# Fitting a minibinder to a rice thioredoxin domain

The site on this thioredoxin domain-containing protein from Oryza posed a mixed chemical problem: nonpolar side chains on two helices and a neighbouring strand lay among lysines, arginines and aspartates, which are costly to take out of water. A 64-residue minibinder faced this surface with four strands. All structures here were computed, and the outcomes came from assessing those modelled interfaces rather than from measurement.

Target sequence: MASSTGNVFTINKPRELMECLKDADGKKLVVLEFMAEWSEPCKSMAEPYRQLASELGQEPVKLCTIDFNKFKDLGRRLRVDAMPTFLLVKGYSVVDRLITLKKEDLRKSIDTQLQRS

Starting binder: MEKVEKKKIKTEDGSELILFVLDGKGMKKKDVEKIVKKLTKEAGKAPLYDEESDTYLFTKLKKN

Backbone model:
Amino acid sequence: MASSTGNVFTINKPRELMECLKDADGKKLVVLEFMAEWSEPCKSMAEPYRQLASELGQEPVKLCTIDFNKFKDLGRRLRVDAMPTFLLVKGYSVVDRLITLKKEDLRKSIDTQLQRS
Amino acid sequence: MEKVEKKKIKTEDGSELILFVLDGKGMKKKDVEKIVKKLTKEAGKAPLYDEESDTYLFTKLKKN
């Protein structure tokens, strides 16, 4: 994946969502950030999230972002009711859910999930 | 090539999220409408349609 060079991957289309989830079927941890473009908390988290993607570099993790308002039914069925919400997906399952504005909280959960085999 | 792709994700409460993506590219309108009607009934909601890619996303939550 070209986005694996430490960048956040933006999901804009149904096929992109499926491609990201296909990576989660493999050996990667996939982080889905549900966000709203006009949300101040989401705006403040954008740079920390990008920095985290860069810091994780070659780790088997993919950081994604998805607009809740475009994918509203998806977000509602996943019980996303605050922005930003981060879902960590590994294999077939959601393995963690975070509502946080702290990069460190997200990093700690990512490290934990990457250590589980 | 398959035109409908399916993915399942288990949520932490034991429920199962089922995703279907229909790629309408290269299909007759009548055939697309038939599949959309079938999957809408199965999902219980109308799909998200992305006009630029001509793709449909259906979501279905199966509680456990």

Each round edited the parent sequence, the best design up to then. Edited residues always belong to the binder, and their contact partners to the target.

## Round 1

Lysine 6 to alanine, lysine 10 to proline and leucine 19 to isoleucine came together. Lys6 had grazed Met18, Leu19 had rested against it, and Lys10 had made backbone hydrogen bonds with Tyr92 and Val94. The variant came out far behind in the prediction. Ala6 still grazed Met18 and Ile19 met Leu74, but Pro10 lost both bonds. Proline has no amide hydrogen, so broken strand pairing was the likeliest cause.

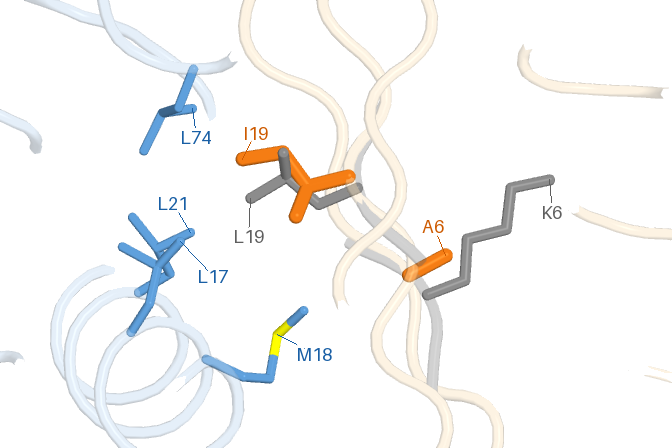
Leucine 19 to isoleucine and lysine 6 to alanine, with old side chains gray, new ones orange, and target Leu17, Met18, Leu21 and Leu74 blue. In every panel, a dashed line is a polar contact in that particular model; the text follows the consensus of the predictions, so the two can differ.

## Round 2

The edits were lysine 7 to leucine and threonine 59 to valine. Lys7 had lain across Met18 and Leu21 to form a salt bridge with Asp25, while Thr59 had touched Leu74 and hydrogen-bonded to Arg77. This pair came out ahead in the prediction and entered the parent sequence. Leu7 nestled among Met18, Leu21, Lys22 and Tyr92, and Val59 met Leu74 and Arg77, with a backbone hydrogen bond to the latter. Added nonpolar burial probably outweighed the lost bridge, though neither edit was tested alone.

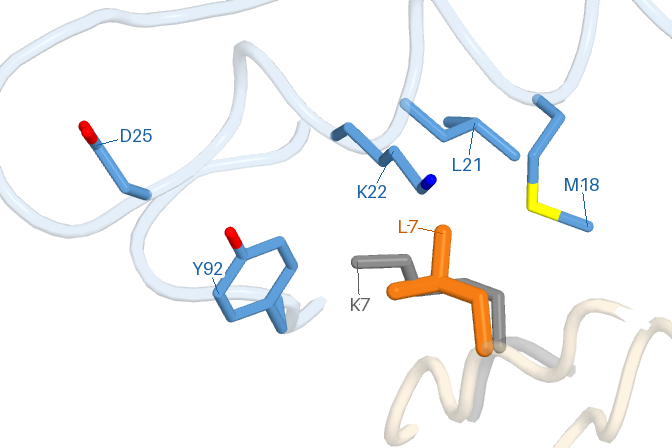
Lysine 7 to leucine beside target Met18, Leu21, Lys22, Asp25 and Tyr92.

## Round 3

Glutamate 5 to glutamine and glutamate 12 to aspartate altered residues that had formed salt bridges with Lys22 and Arg97, respectively. The prediction put the variant about level, and the parent sequence stayed. Gln5 kept touching Met18 but lost its bridge, which seemed dispensable. Asp12 still reached Arg97, suggesting that the shorter acid sufficed.

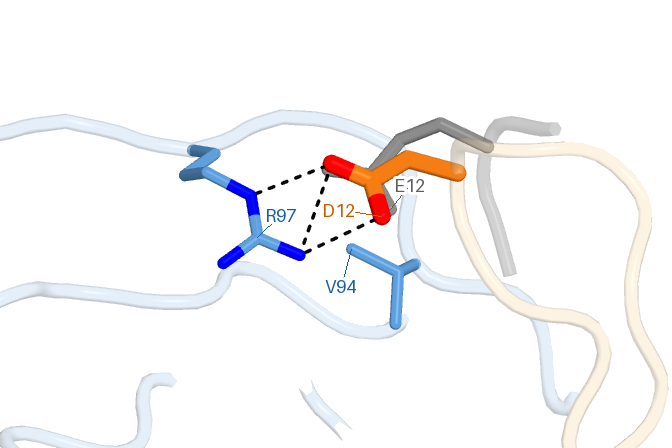
Glutamate 12 to aspartate with target Val94 and Arg97.

## Round 4

This round combined glutamate 12 to asparagine, lysine 45 to methionine and lysine 63 to phenylalanine. Glu12 had paired with Arg97, Lys45 had touched Asp73 near Arg76, and Lys63 had sat near Arg79. In the prediction, the result fell far behind. Met45 contacted Asp73 and Arg77, Phe63 skimmed Arg79, and Asn12 retained only Val94. Losing the Arg97 bridge may have cost more than easing the repulsion between positive charges returned.

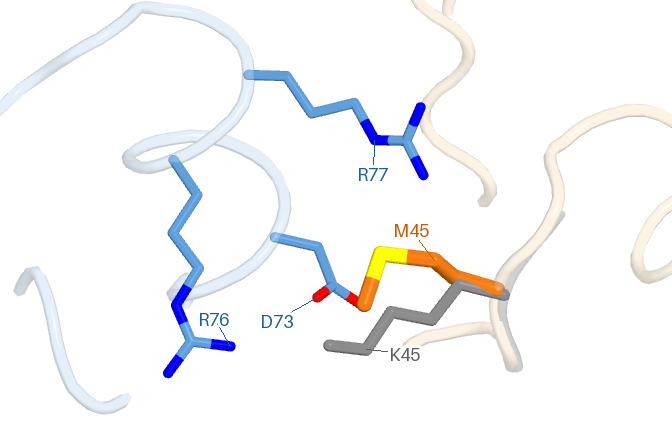
Lysine 45 to methionine near target Asp73, Arg76 and Arg77.

## Round 5

Next came glycine 44 to alanine, glutamate 52 to methionine and leucine 61 to phenylalanine. Gly44 and Leu61 had brushed Arg77, and Glu52 had paired with Lys13. The design came out behind in the prediction. Phe61 leaned on Arg77, but Ala44 and Met52 found no lasting partner. The missing salt bridge, or strain from replacing a loop glycine, could have been responsible.

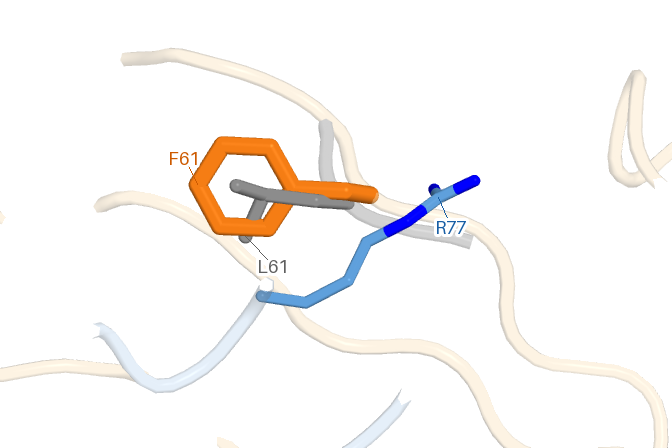
Leucine 61 to phenylalanine beside target Arg77.

## Round 6

Leucine 19 to glutamate accompanied lysine 45 to tyrosine. Leu19 had lightly contacted Leu17, Met18, Leu21 and Leu74, while Lys45 had rested on Asp73. The prediction left this variant far behind. It could not be placed reliably on the target, so its contacts were unknown. Forcing a carboxylate into nonpolar surroundings was a plausible cause.

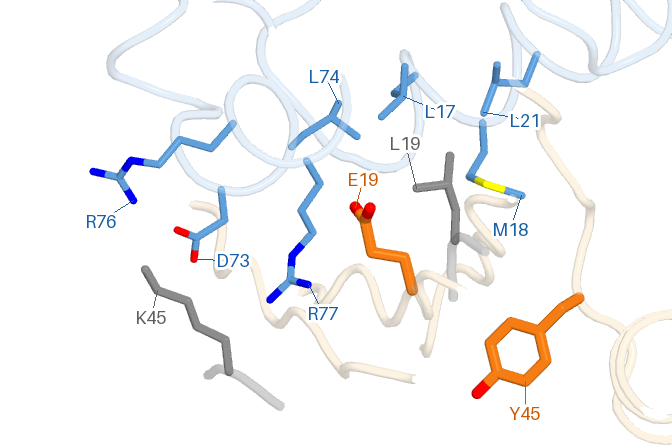
Leucine 19 to glutamate and lysine 45 to tyrosine, with target residues including Met18, Leu21, Asp73 and Leu74.

## Round 7

Leucine 7 to lysine restored the starting residue, alongside glycine 24 to proline. Leu7 had contacted Met18, Leu21, Lys22 and Tyr92, whereas Gly24 had no regular partner. The pair came out behind in the prediction. Lys7 regained Asp25 but lost Tyr92, and binder Ile9 let go of target Val89 and Tyr92. This supported a nonpolar preference at position 7, although Pro24, still off the interface, might have strained its loop.

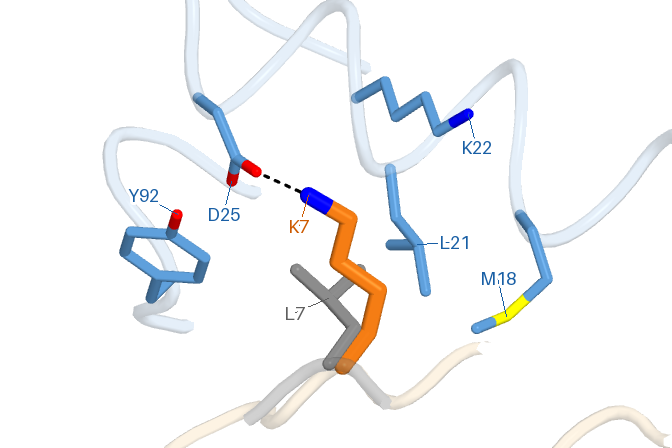
Leucine 7 to lysine among target Met18, Leu21, Lys22, Asp25 and Tyr92.

## Round 8

Lysine 45 to glutamine and aspartate 50 to serine changed residues that had lain against Asp73 and against Lys13 and Pro14, respectively. In the prediction they finished behind the parent sequence. Gln45 added a hydrogen bond to Arg77, but Ser50 no longer reached Lys13, and binder Leu48 lost target Pro14. Thinner coverage of that patch may have been the reason.

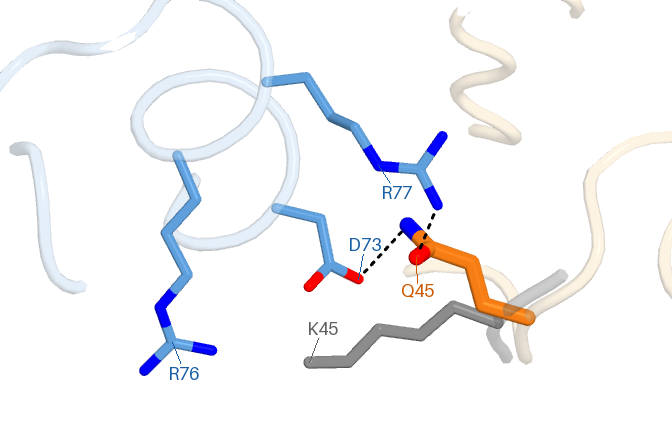
Lysine 45 to glutamine with target Asp73, Arg76 and Arg77.

## Round 9

The edits were aspartate 13 to asparagine, phenylalanine 20 to leucine and lysine 63 to leucine. Asp13 had paired with Arg79, Lys63 had sat near that arginine, and Phe20 had grazed Met18. The variant came out about even in the prediction and was not kept. Asn13 only brushed Arg79, and neither new leucine engaged the target. Either the bridge mattered little, or removing the nearby lysine offset its loss.

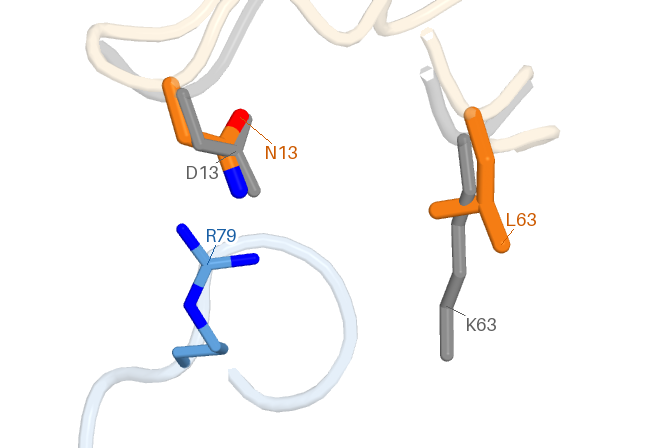
Aspartate 13 to asparagine and lysine 63 to leucine around target Arg79.

## Round 10

Leucine 7 to isoleucine joined isoleucine 9 to phenylalanine and aspartate 23 to alanine. Leu7 had occupied the patch around Met18, Ile9 had touched Val89 and Tyr92, and Asp23 had paired with Arg15. Together they came out behind in the prediction. Ile7 kept leucine's partners, Phe9 traded Val89 for Leu78 and Val94, and Ala23 lost the bridge. Either the ring's bulk or the missing charge could have accounted for it.

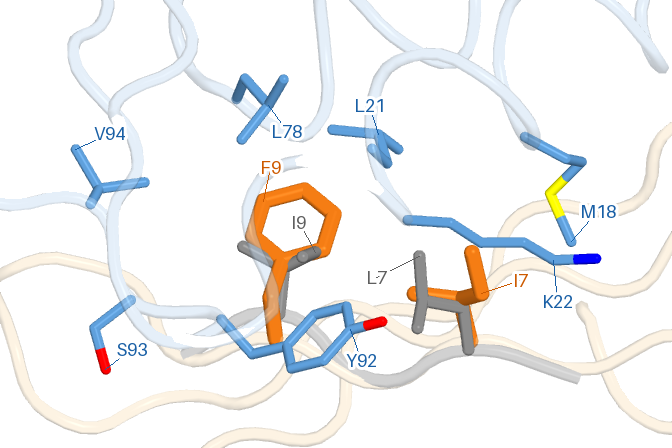
Leucine 7 to isoleucine and isoleucine 9 to phenylalanine, with target residues including Met18, Leu78, Tyr92 and Val94.

## Round 11

Leucine 19 to glutamine was paired with lysine 63 to glutamate. Leu19 had sat loosely among Leu17, Met18, Leu21 and Leu74, and Lys63 near Arg79. This design landed far behind in the prediction. Gln19 grazed the same group except Leu74, and Glu63 found no stable partner. Even a neutral polar group seemed poorly suited to position 19, probably because it shed water without gaining hydrogen bonds.

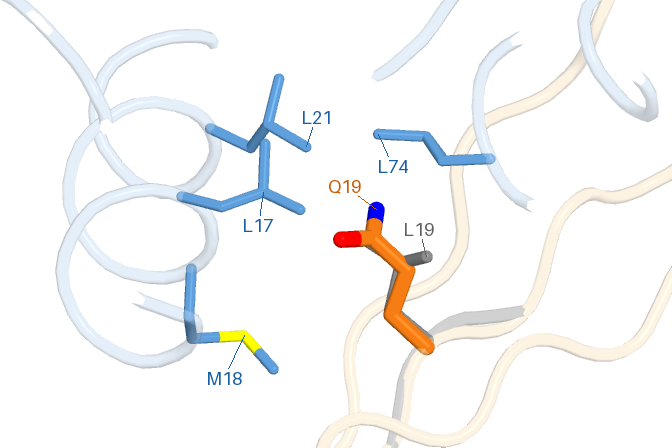
Leucine 19 to glutamine facing target Leu17, Met18, Leu21 and Leu74.

## Round 12

This round brought isoleucine 9 to glutamate, glutamate 12 to aspartate and serine 53 to threonine. Ile9 had contacted Val89 and Tyr92, Glu12 had met Val94 and Arg97, and Ser53 had skimmed Arg15. The prediction placed the variant far behind. The binder docked differently, with Glu9 hydrogen-bonded to the backbone of Lys72, Asp73 and Leu74, Asp12 near Lys70, and Thr53 against Arg79. Since Asp12 had been tolerated earlier, the charge at position 9 was the main suspect.

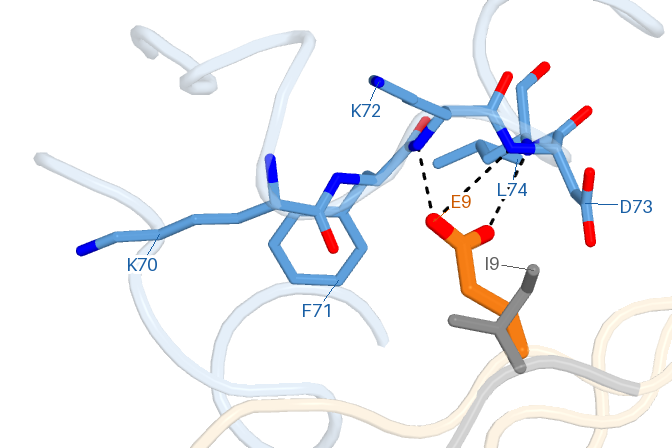
Isoleucine 9 to glutamate near target Lys70 through Leu74, with the old binder laid onto the new pose.

## Round 13

Glutamate 12 to histidine, leucine 48 to isoleucine and lysine 60 to serine were tried together. Glu12 had paired with Arg97, Leu48 had spanned Pro14 and Phe71, and Lys60 had brushed Arg77. They came out far behind in the prediction. His12 made no salt bridge, Ile48 held only Phe71, and Ser60 still brushed Arg77. The lost acid echoed round 4, although poorer packing at Pro14 may also have contributed.

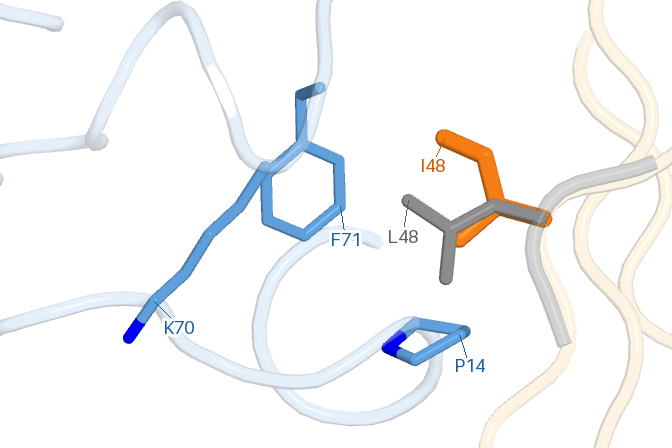
Leucine 48 to isoleucine beside target Pro14, Lys70 and Phe71.

## Round 14

Aspartate 13 to glutamate and leucine 61 to isoleucine altered the salt-bridge partner of Arg79 and a glancing neighbour of Arg77. The result was roughly level in the prediction, leaving the parent sequence unchanged. Glu13 preserved the bridge and Ile61 settled against Arg77, so these conservative edits apparently offered much the same chemistry.

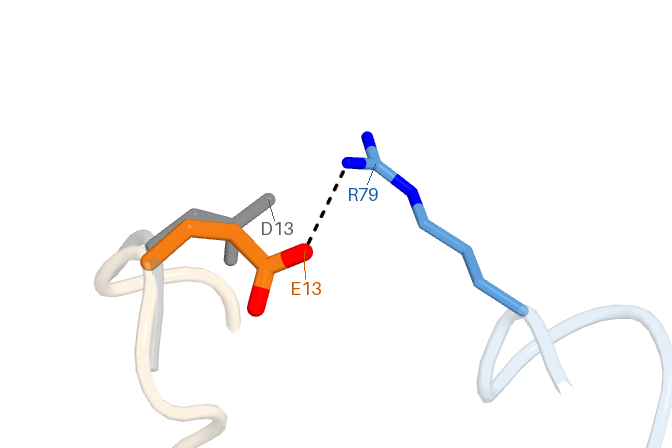
Aspartate 13 to glutamate with target Arg79.

## Round 15

Leucine 7 to valine came with phenylalanine 20 to histidine. Leu7 had touched Met18, Leu21, Lys22 and Tyr92, while Phe20 had just reached Met18. The variant came out neither ahead nor behind in the prediction and was set aside. Val7 gave up only Lys22, and His20 remained peripheral. A smaller aliphatic side chain seemed adequate at position 7.

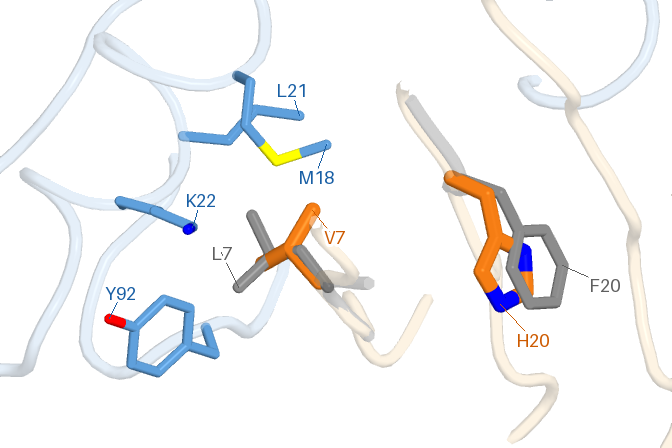
Leucine 7 to valine and phenylalanine 20 to histidine near target Met18, Leu21, Lys22 and Tyr92.

## Round 16

The edits were glutamate 5 to aspartate, leucine 19 to isoleucine and serine 53 to aspartate. Glu5 had touched Met18 and paired with Lys22, Leu19 had loosely faced its nonpolar patch, and Ser53 had grazed Arg15. The trio came out ahead in the prediction and joined the parent sequence. Asp5 paired with both Lys22 and Arg15, which binder Asp23 released. Ile19 pressed against Met18, and Asp53 formed a salt bridge with Lys13. Charge matching and closer packing may both have helped. Ile19's presence here also made it a less likely culprit in round 1.

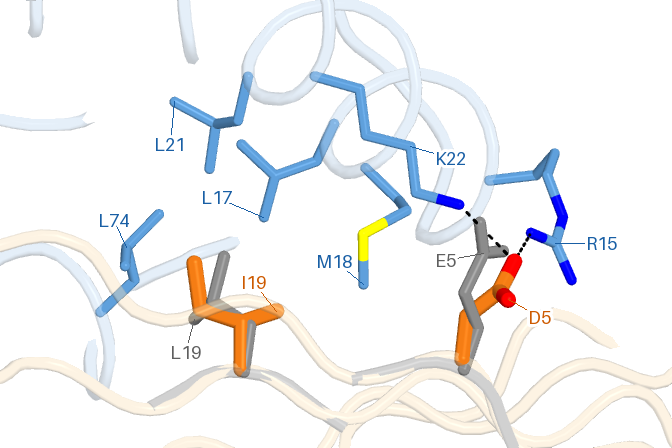
Glutamate 5 to aspartate and leucine 19 to isoleucine, with target residues including Arg15, Met18 and Lys22.

## Round 17

Lysine 10 to proline was combined with lysine 60 to glutamate. The Lys10 backbone had bonded to Tyr92 and Val94, and Lys60 had skimmed Arg77. In the prediction, the pair came out far behind. Glu60 stayed marginal, while Pro10 kept the Val94 bond but lost the one to Tyr92. As in round 1, disrupted strand pairing was the probable cause.

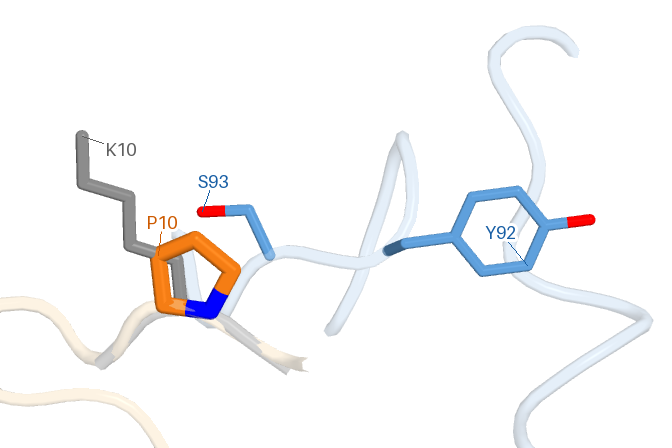
Lysine 10 to proline beside target Tyr92 and Ser93.

## What this target wants from a binder

The best design came from round 16 and stood far ahead of the start in the prediction, carrying Asp5, Leu7, Ile19, Asp53 and Val59.

Final binder: MEKVDKLKIKTEDGSELIIFVLDGKGMKKKDVEKIVKKLTKEAGKAPLYDEEDDTYLFVKLKKN

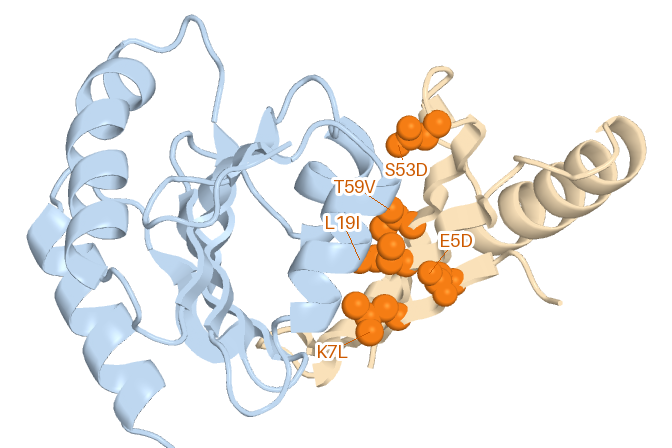
The final complex, with the target pale blue, the binder pale orange, and side chains that differ from the start as orange spheres.

The predictions favored an aliphatic centre on the binder: leucine or valine at position 7, isoleucine at 9, and isoleucine or leucine at 19, together covering target Met18, Leu21, Val89 and Tyr92. Binder Leu48 and Val59 extended that cover to target Pro14, Phe71 and Leu74, and position 10 supplied a backbone able to pair with the target's strand.

Around the rim, they favored binder acids facing target bases, most consistently at position 12 opposite Arg97, and probably at 52 and 53 opposite Lys13. The charges at binder positions 5 and 13 seemed more negotiable. The things to avoid in the binder were proline at 10, polar or charged groups at 19, an acid at 9 and loss of the acid at 12. Every replacement of binder Lys45 also fell behind, but because edits always came in groups, each of these preferences remained an inference.